Client: What is the target, and where is the site?

Consultant: It is a deazaflavin-dependent nitroreductase from Actinomycetes, possibly just one domain. The site spans a helix, an adjacent strand and nearby loops.

Client: The target sequence is: MIVHQVGAVTAIAASKAGQPELPGWYHNLRAHPDTTIEVGPDRREVHARIATDAERAALWPGFVAIFPAFDLYQRAIGTRPIPIVILEPR

The starting nanobody is: QVQLVESGGGVVQPGRSLRLSCAASGSVSSIDFMGWYRQAPGKQRELVASILIGIDLLNYADSVKGRFTISRDNSKNTMYLQMNSLKPEDTAVYYCYAEVVEGYDIFYPREYDYWGQGTQVTVSS

The two are predicted to dock like this:
Amino acid sequence: MIVHQVGAVTAIAASKAGQPELPGWYHNLRAHPDTTIEVGPDRREVHARIATDAERAALWPGFVAIFPAFDLYQRAIGTRPIPIVILEPR
Amino acid sequence: QVQLVESGGGVVQPGRSLRLSCAASGSVSSIDFMGWYRQAPGKQRELVASILIGIDLLNYADSVKGRFTISRDNSKNTMYLQMNSLKPEDTAVYYCYAEVVEGYDIFYPREYDYWGQGTQVTVSS
Repeated sequence: MIVHQVGAVTAIAASKAGQPELPGWYHNLRAHPDTTIEVGPDRREVHARIATDAERAALWPGFVAIFPAFDLYQRAIGTRPIPIVILEPR
Repeated sequence: QVQLVESGGGVVQPGRSLRLSCAASGSVSSIDFMGWYRQAPGKQRELVASILIGIDLLNYADSVKGRFTISRDNSKNTMYLQMNSLKPEDTAVYYCYAEVVEGYDIFYPREYDYWGQGTQVTVSS
């Protein structure tokens, strides 16, 4: 799982490597988008949403910079974009 | 390869508590997601609670929020589900689930899903 921090916002690419399936955690966040993350002793309430196409386009180069294999995964998957999940403070 | 073994199920009266355990063995350092799912007879398997390891994102089904708590003990590679204020509607087989990142090829790792055998929880008067 690759995490990308943009300002106060956390973004996560939802892939099972280059496999056509989406991860189980992605389906869970789609069904139950209001959730909590724990950072050490701190709990933070967040709302999970899927990045828009424009947001994904802006974020994708940052994910590839951290982990270049994401471009290979996207090619292996084909035309379905790997979703980016945005965790916003709530 | 990961093996998941559930324990702690049983028959209890409404309002009581149970604690489920899921012991993970094998390639446990590669687990990046764990969760509890349940399936009642004639129903589809549904999420109960889960944790996305790394950022420790906790996710609960609405029907269990405030009553159930997921946790894990990294030193024992064990995930727990504390189930309080149990209701007859919680009757189901509870399954432990994990997603694991394993490198088959150094350039193309794969993610694999592992399920436990399930443990029965029955809440009846």

How should I read the outcomes?

Consultant: All structures and outcomes are computed, and none has been confirmed by experiment. Each step mutates the incumbent, the best nanobody so far. Numbering is sequential along each chain, not an antibody scheme.

Client: What about glutamine in place of Leu52 in CDR2, with serine in place of Tyr108 in CDR3?

Consultant: The pair scores far below the starting design. Leu52 lay against target Met1 and Trp25, and Tyr108 against target Leu72. The variant has no reliable placement, perhaps because both mutations remove hydrophobic surface.

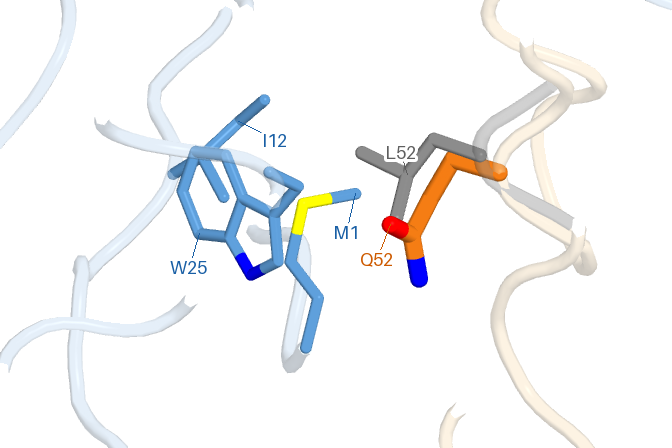
Glutamine replacing Leu52 near Met1, Ile12 and Trp25, with the old side chain gray, the new one orange and target residues blue. Only one of the repeated predictions is pictured each time, with dashes for its possible hydrogen bonds; the text counts only contacts that most of the models share.

Client: And glutamate in place of Asp56, with proline in place of Leu58, both in CDR2?

Consultant: That is computed to be highly unfavorable. The original residues made backbone hydrogen bonds to the target strand at Glu38 and Thr36, respectively, and the complex is now uncertain. Proline lacks the amide hydrogen for strand pairing, a plausible cause, though neither mutation is isolated.

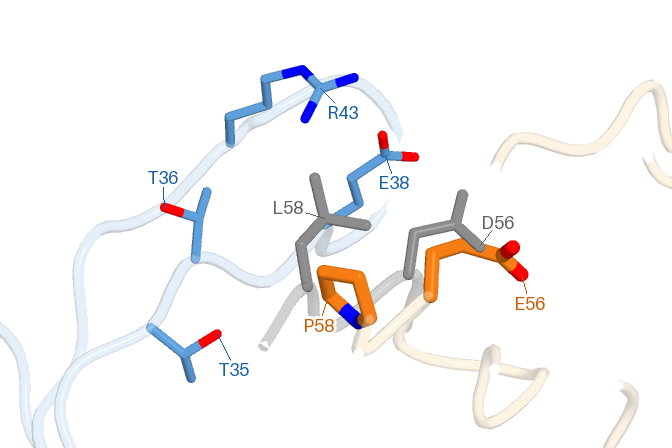
Glutamate replacing Asp56 and proline replacing Leu58, near target Thr35, Thr36 and Glu38.

Client: How does tryptophan in place of Ser50 in CDR2 fare, with serine in place of Asp113 in CDR3?

Consultant: It comes out far behind in the prediction. Ser50 grazed target Asn28, while Asp113 formed a salt bridge with target Lys16. No dependable arrangement emerges; crowding, the lost charge or both could be responsible.

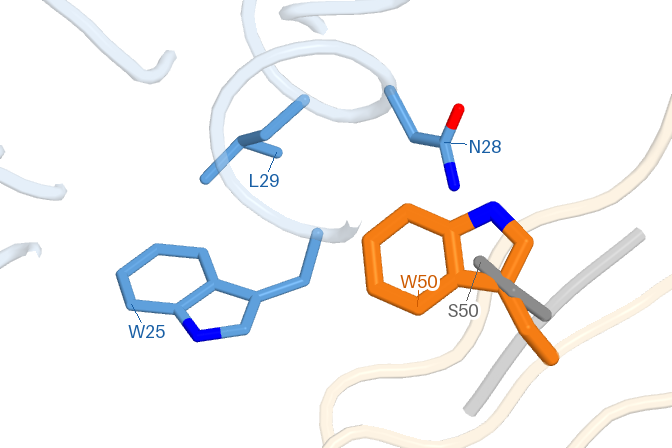
Tryptophan replacing Ser50, near target Trp25, Asn28 and Leu29.

Client: What about arginine in place of Ser50, with glutamate in place of Asp32 in CDR1?

Consultant: This is a much poorer predicted binder. Ser50 and Asp32 only brushed target Asn28 and Met1, respectively, yet the variant cannot be placed with confidence. Position 50 may lack room for bulk, but both substitutions there come with another mutation.

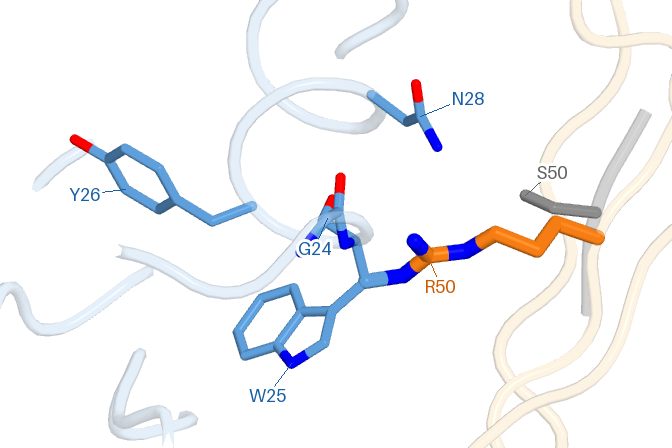
Arginine replacing Ser50, near target Gly24, Trp25 and Asn28.

Client: And glycine in place of Asp56?

Consultant: That scores above the starting design and becomes the incumbent. Glycine keeps the backbone hydrogen bond with target Glu38 while removing a negative charge beside it, which probably relieves repulsion. Binder Ile55 also gains contact with target Met1, while binder Leu57 loses target Leu87.

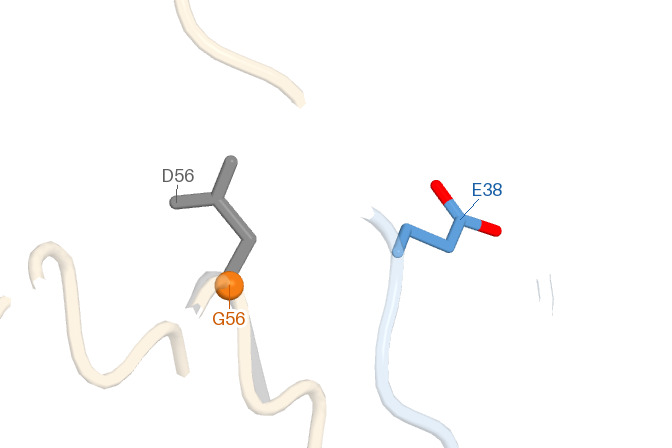
Glycine replacing Asp56, beside target Glu38.

Client: What follows from arginine in place of Glu99 and alanine in place of Pro109, both in CDR3?

Consultant: The step is computed to be strongly unfavorable. Glu99 hydrogen-bonded to the backbone of target Gly24, and Pro109 lightly met target Ala17, Gln19 and Tyr73. The new pose is unreliable, possibly because arginine cannot accept a hydrogen bond as a carboxylate does.

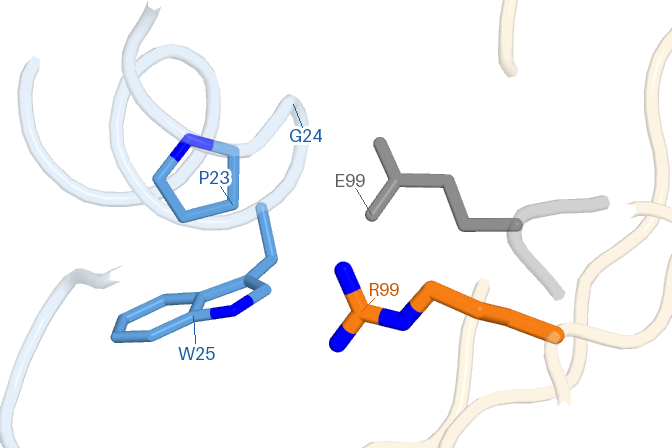
Arginine replacing Glu99, near target Pro23, Gly24 and Trp25.

Client: And aspartate in place of Glu99, with glutamine in place of Asn59 in CDR2?

Consultant: Together they score far below the incumbent. Asn59 touched target Asn28 and hydrogen-bonded to Thr35 and the His32 backbone, while Glu99 reached Gly24. The variant finds no trustworthy position. Both mutations keep the chemistry but alter the length, suggesting that reach matters at one position or both.

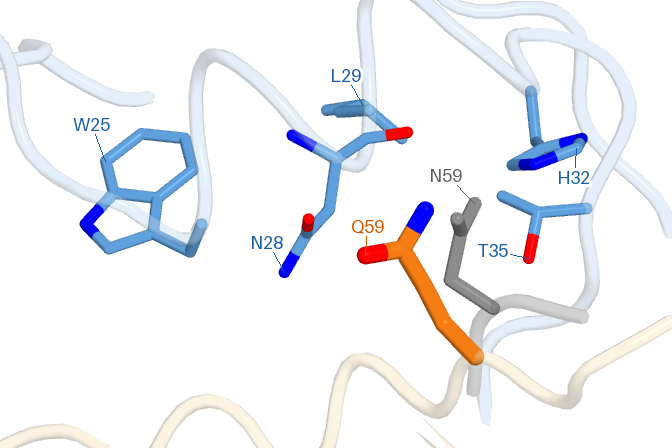
Glutamine replacing Asn59, near target Asn28, His32 and Thr35.

Client: What does histidine in place of Arg110 in CDR3 do?

Consultant: It comes out about level in the prediction, so arginine stays. Either side chain only skims target Gln19, and the positive charge appears to contribute little.

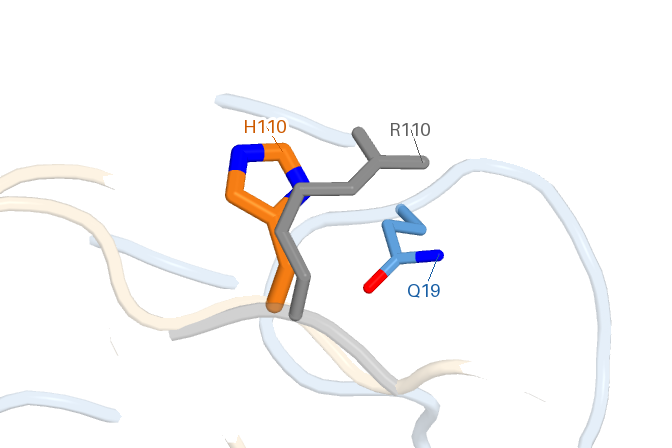
Histidine replacing Arg110, beside target Gln19.

Client: And valine in place of Ile106, also in CDR3?

Consultant: The computed effect is essentially neutral, and the incumbent stands. Neither residue touches the target consistently. Binder Ile55 loses its contact with target Met1, at no evident cost.

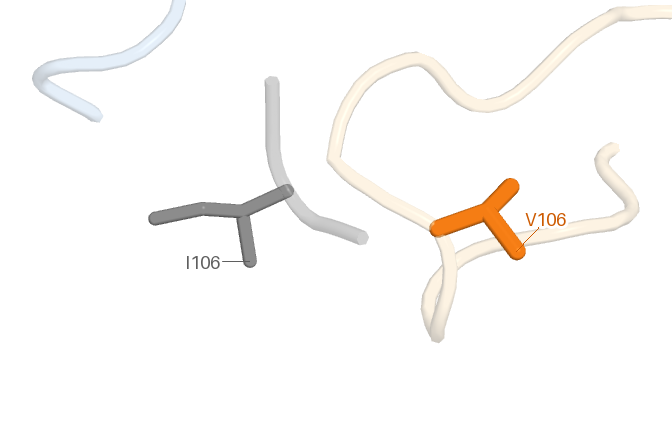
Valine replacing Ile106, with the old binder laid onto the new pose and no target residue close enough to draw.

Client: What about serine in place of Leu57 in CDR2, with arginine in place of Glu99?

Consultant: The combination is a far poorer predicted binder. Leu57 nestled against target Leu29, Thr35 and Ile37, a largely hydrophobic patch that small, polar serine would cover poorly. The pose becomes uncertain, but losing Glu99's hydrogen bond could also explain that.

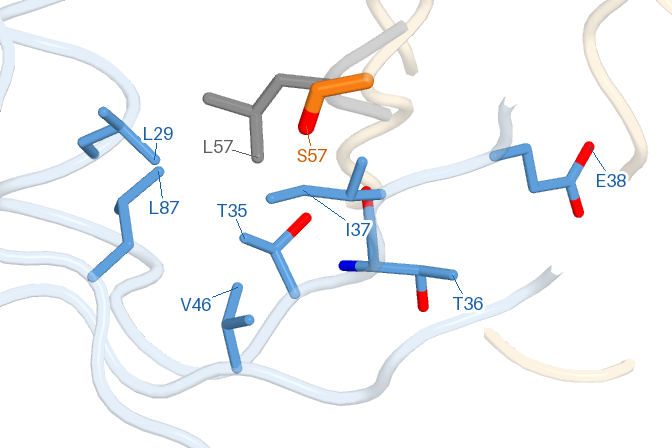
Serine replacing Leu57 near target Leu29, Thr35 and Ile37, with the variant laid onto the earlier design's pose.

Client: And proline in place of Leu57, alone?

Consultant: It falls far behind in the prediction, with no credible placement. Proline probably cannot fill the patch as leucine does, and its ring may distort the backbone between binder Gly56 and Leu58, which pair with the target strand.

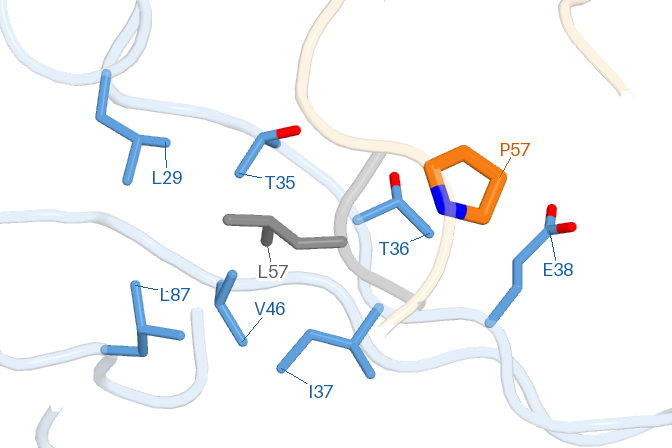
Proline replacing Leu57 near target Leu29, Thr35 and Ile37, with the variant laid onto the earlier design's pose.

Client: How about tryptophan in place of Leu52?

Consultant: That scores far below the incumbent. Leucine's fit against target Met1 and Trp25 gives way to an unreliable pose. Tryptophan is hydrophobic too, so its large, rigid ring is the likely problem.

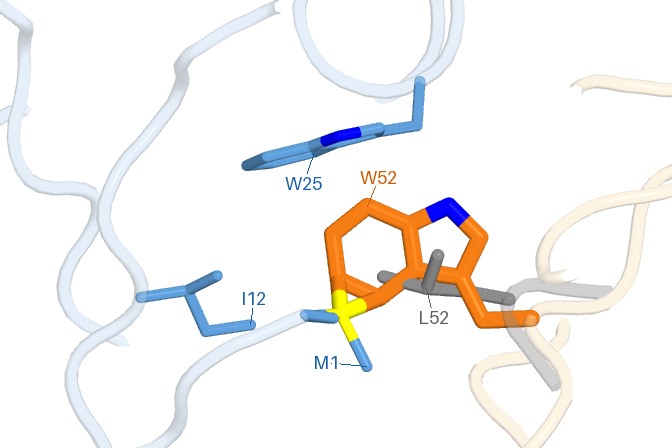
Tryptophan replacing Leu52, near target Met1, Ile12 and Trp25.

Client: What about glycine in place of Ser30 and tyrosine in place of Phe33, both in CDR1?

Consultant: The pair is computed to be highly favorable and becomes the incumbent. Tyrosine keeps the ring against target Trp25 and adds a hydrogen bond to Asn28. Elsewhere, binder Leu57 regains target Leu87, and binder Asn59 stops resting against Asn28. Position 30 has no lasting contact either way, so the new hydroxyl is the likelier cause, although it is not isolated.

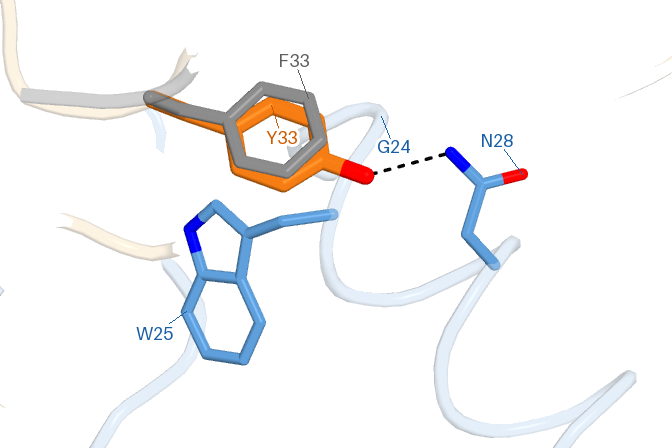
Tyrosine replacing Phe33, near target Gly24, Trp25 and Asn28.

Client: And glutamine in place of Asp32, with methionine in place of Leu52?

Consultant: This is a better predicted binder, and both mutations carry forward. Glutamine hydrogen-bonds to the backbone of target Met1, which aspartate only grazed, and methionine preserves the contacts with Met1 and Trp25. Binder Ile55 and Glu99 also settle against target Ile37 and Gly24, respectively. Glutamine's reach or methionine's flexibility could account for the gain.

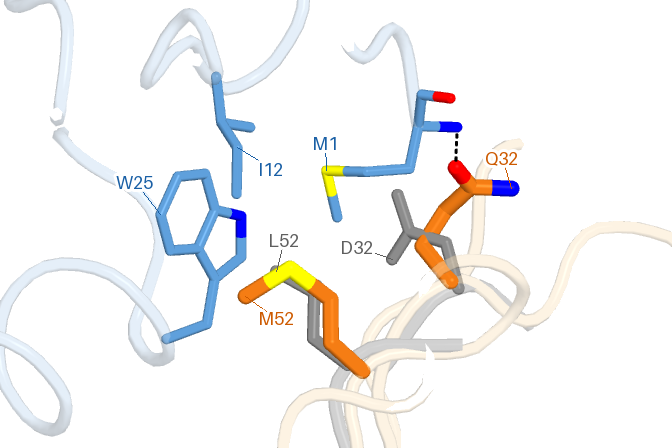
Methionine replacing Leu52 and glutamine replacing Asp32, near target Met1, Ile12 and Trp25.

Client: What happens with histidine in place of Leu57?

Consultant: It comes out far behind in the prediction. Histidine keeps leucine's contacts and adds a hydrogen bond to target Thr35. However, the backbone bond with target Glu38 shifts from binder Gly56 to Ile55, which loses target Ile12 and Ile37. The polar ring seems to displace the loop, costing more than its hydrogen bond returns.

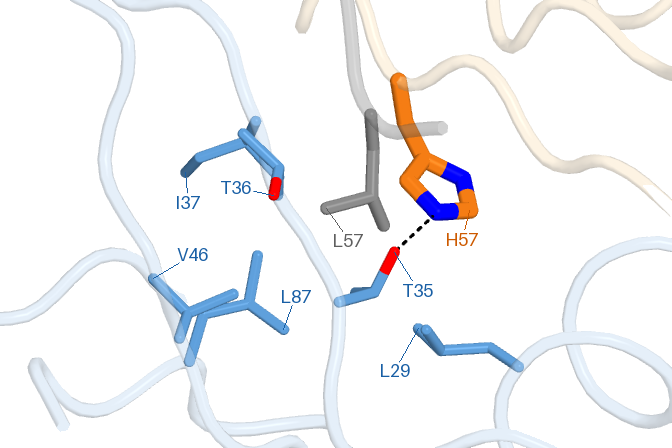
Histidine replacing Leu57, near target Leu29, Thr35 and Ile37.

Client: And valine in place of Met52?

Consultant: That is computed to be very unfavorable. Valine still meets target Met1 and Trp25, and binder Tyr33 gains target Gly24. But binder Leu57 loses target Ile37, and binder Glu99 loses its packing against Gly24 and a hydrogen bond to the Trp25 backbone. A short, branched side chain may seat the surrounding interface differently.

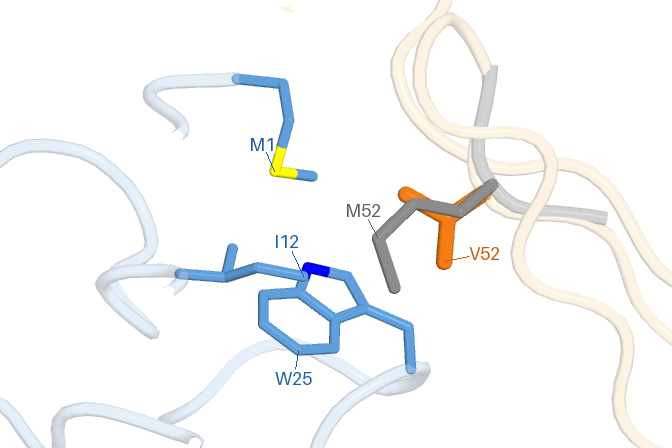
Valine replacing Met52, near target Met1, Ile12 and Trp25.

Client: What about threonine in place of Val28 in CDR1, with proline in place of Ile106?

Consultant: The variant scores about even with the incumbent, which stays. Neither position holds a steady target contact before or after. Binder Tyr108 picks up target Leu72 without apparent benefit.

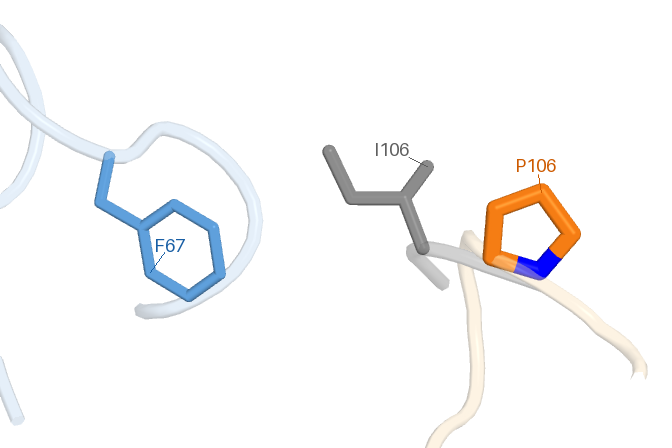
Proline replacing Ile106, near target Phe67.

Client: Which design is best overall?

Consultant: The one carrying Gly30, Gln32, Tyr33, Met52 and Gly56. It scores far above the start, with a confidently predicted interface.

Its sequence is: QVQLVESGGGVVQPGRSLRLSCAASGSVSGIQYMGWYRQAPGKQRELVASIMIGIGLLNYADSVKGRFTISRDNSKNTMYLQMNSLKPEDTAVYYCYAEVVEGYDIFYPREYDYWGQGTQVTVSS

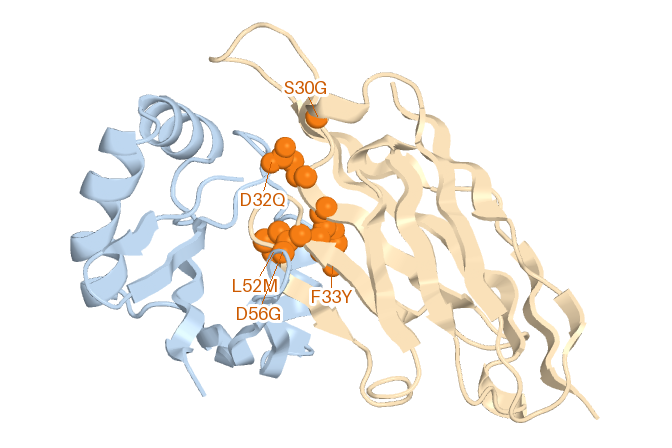
The final complex, with the target pale blue, the binder pale orange and side chains that differ from the start as orange spheres.

Client: So what does this target want from a binder?

Consultant: The predictions favor a CDR2 whose backbone pairs with the target strand at Thr36 and Glu38, with glycine at binder position 56 and leucine at 57 covering the hydrophobic patch. Against target Met1 and Trp25, they favor methionine or leucine at 52 over bulky tryptophan or short valine.

The favored polar contacts come from binder Tyr33 and framework Tyr37 to target Asn28, Gln32 to Met1, Asn59 to His32 and Thr35, Glu99 to Gly24 and Trp25, and Asp113 to Lys16, though no step isolates any of them. Binder positions 28, 106 and 110 appear tolerant.

The predictions argue against aspartate beside target Glu38 and against proline or histidine at binder position 57. More tentatively, they disfavor proline at 58, bulk at 50 and any change to Asn59 or Glu99.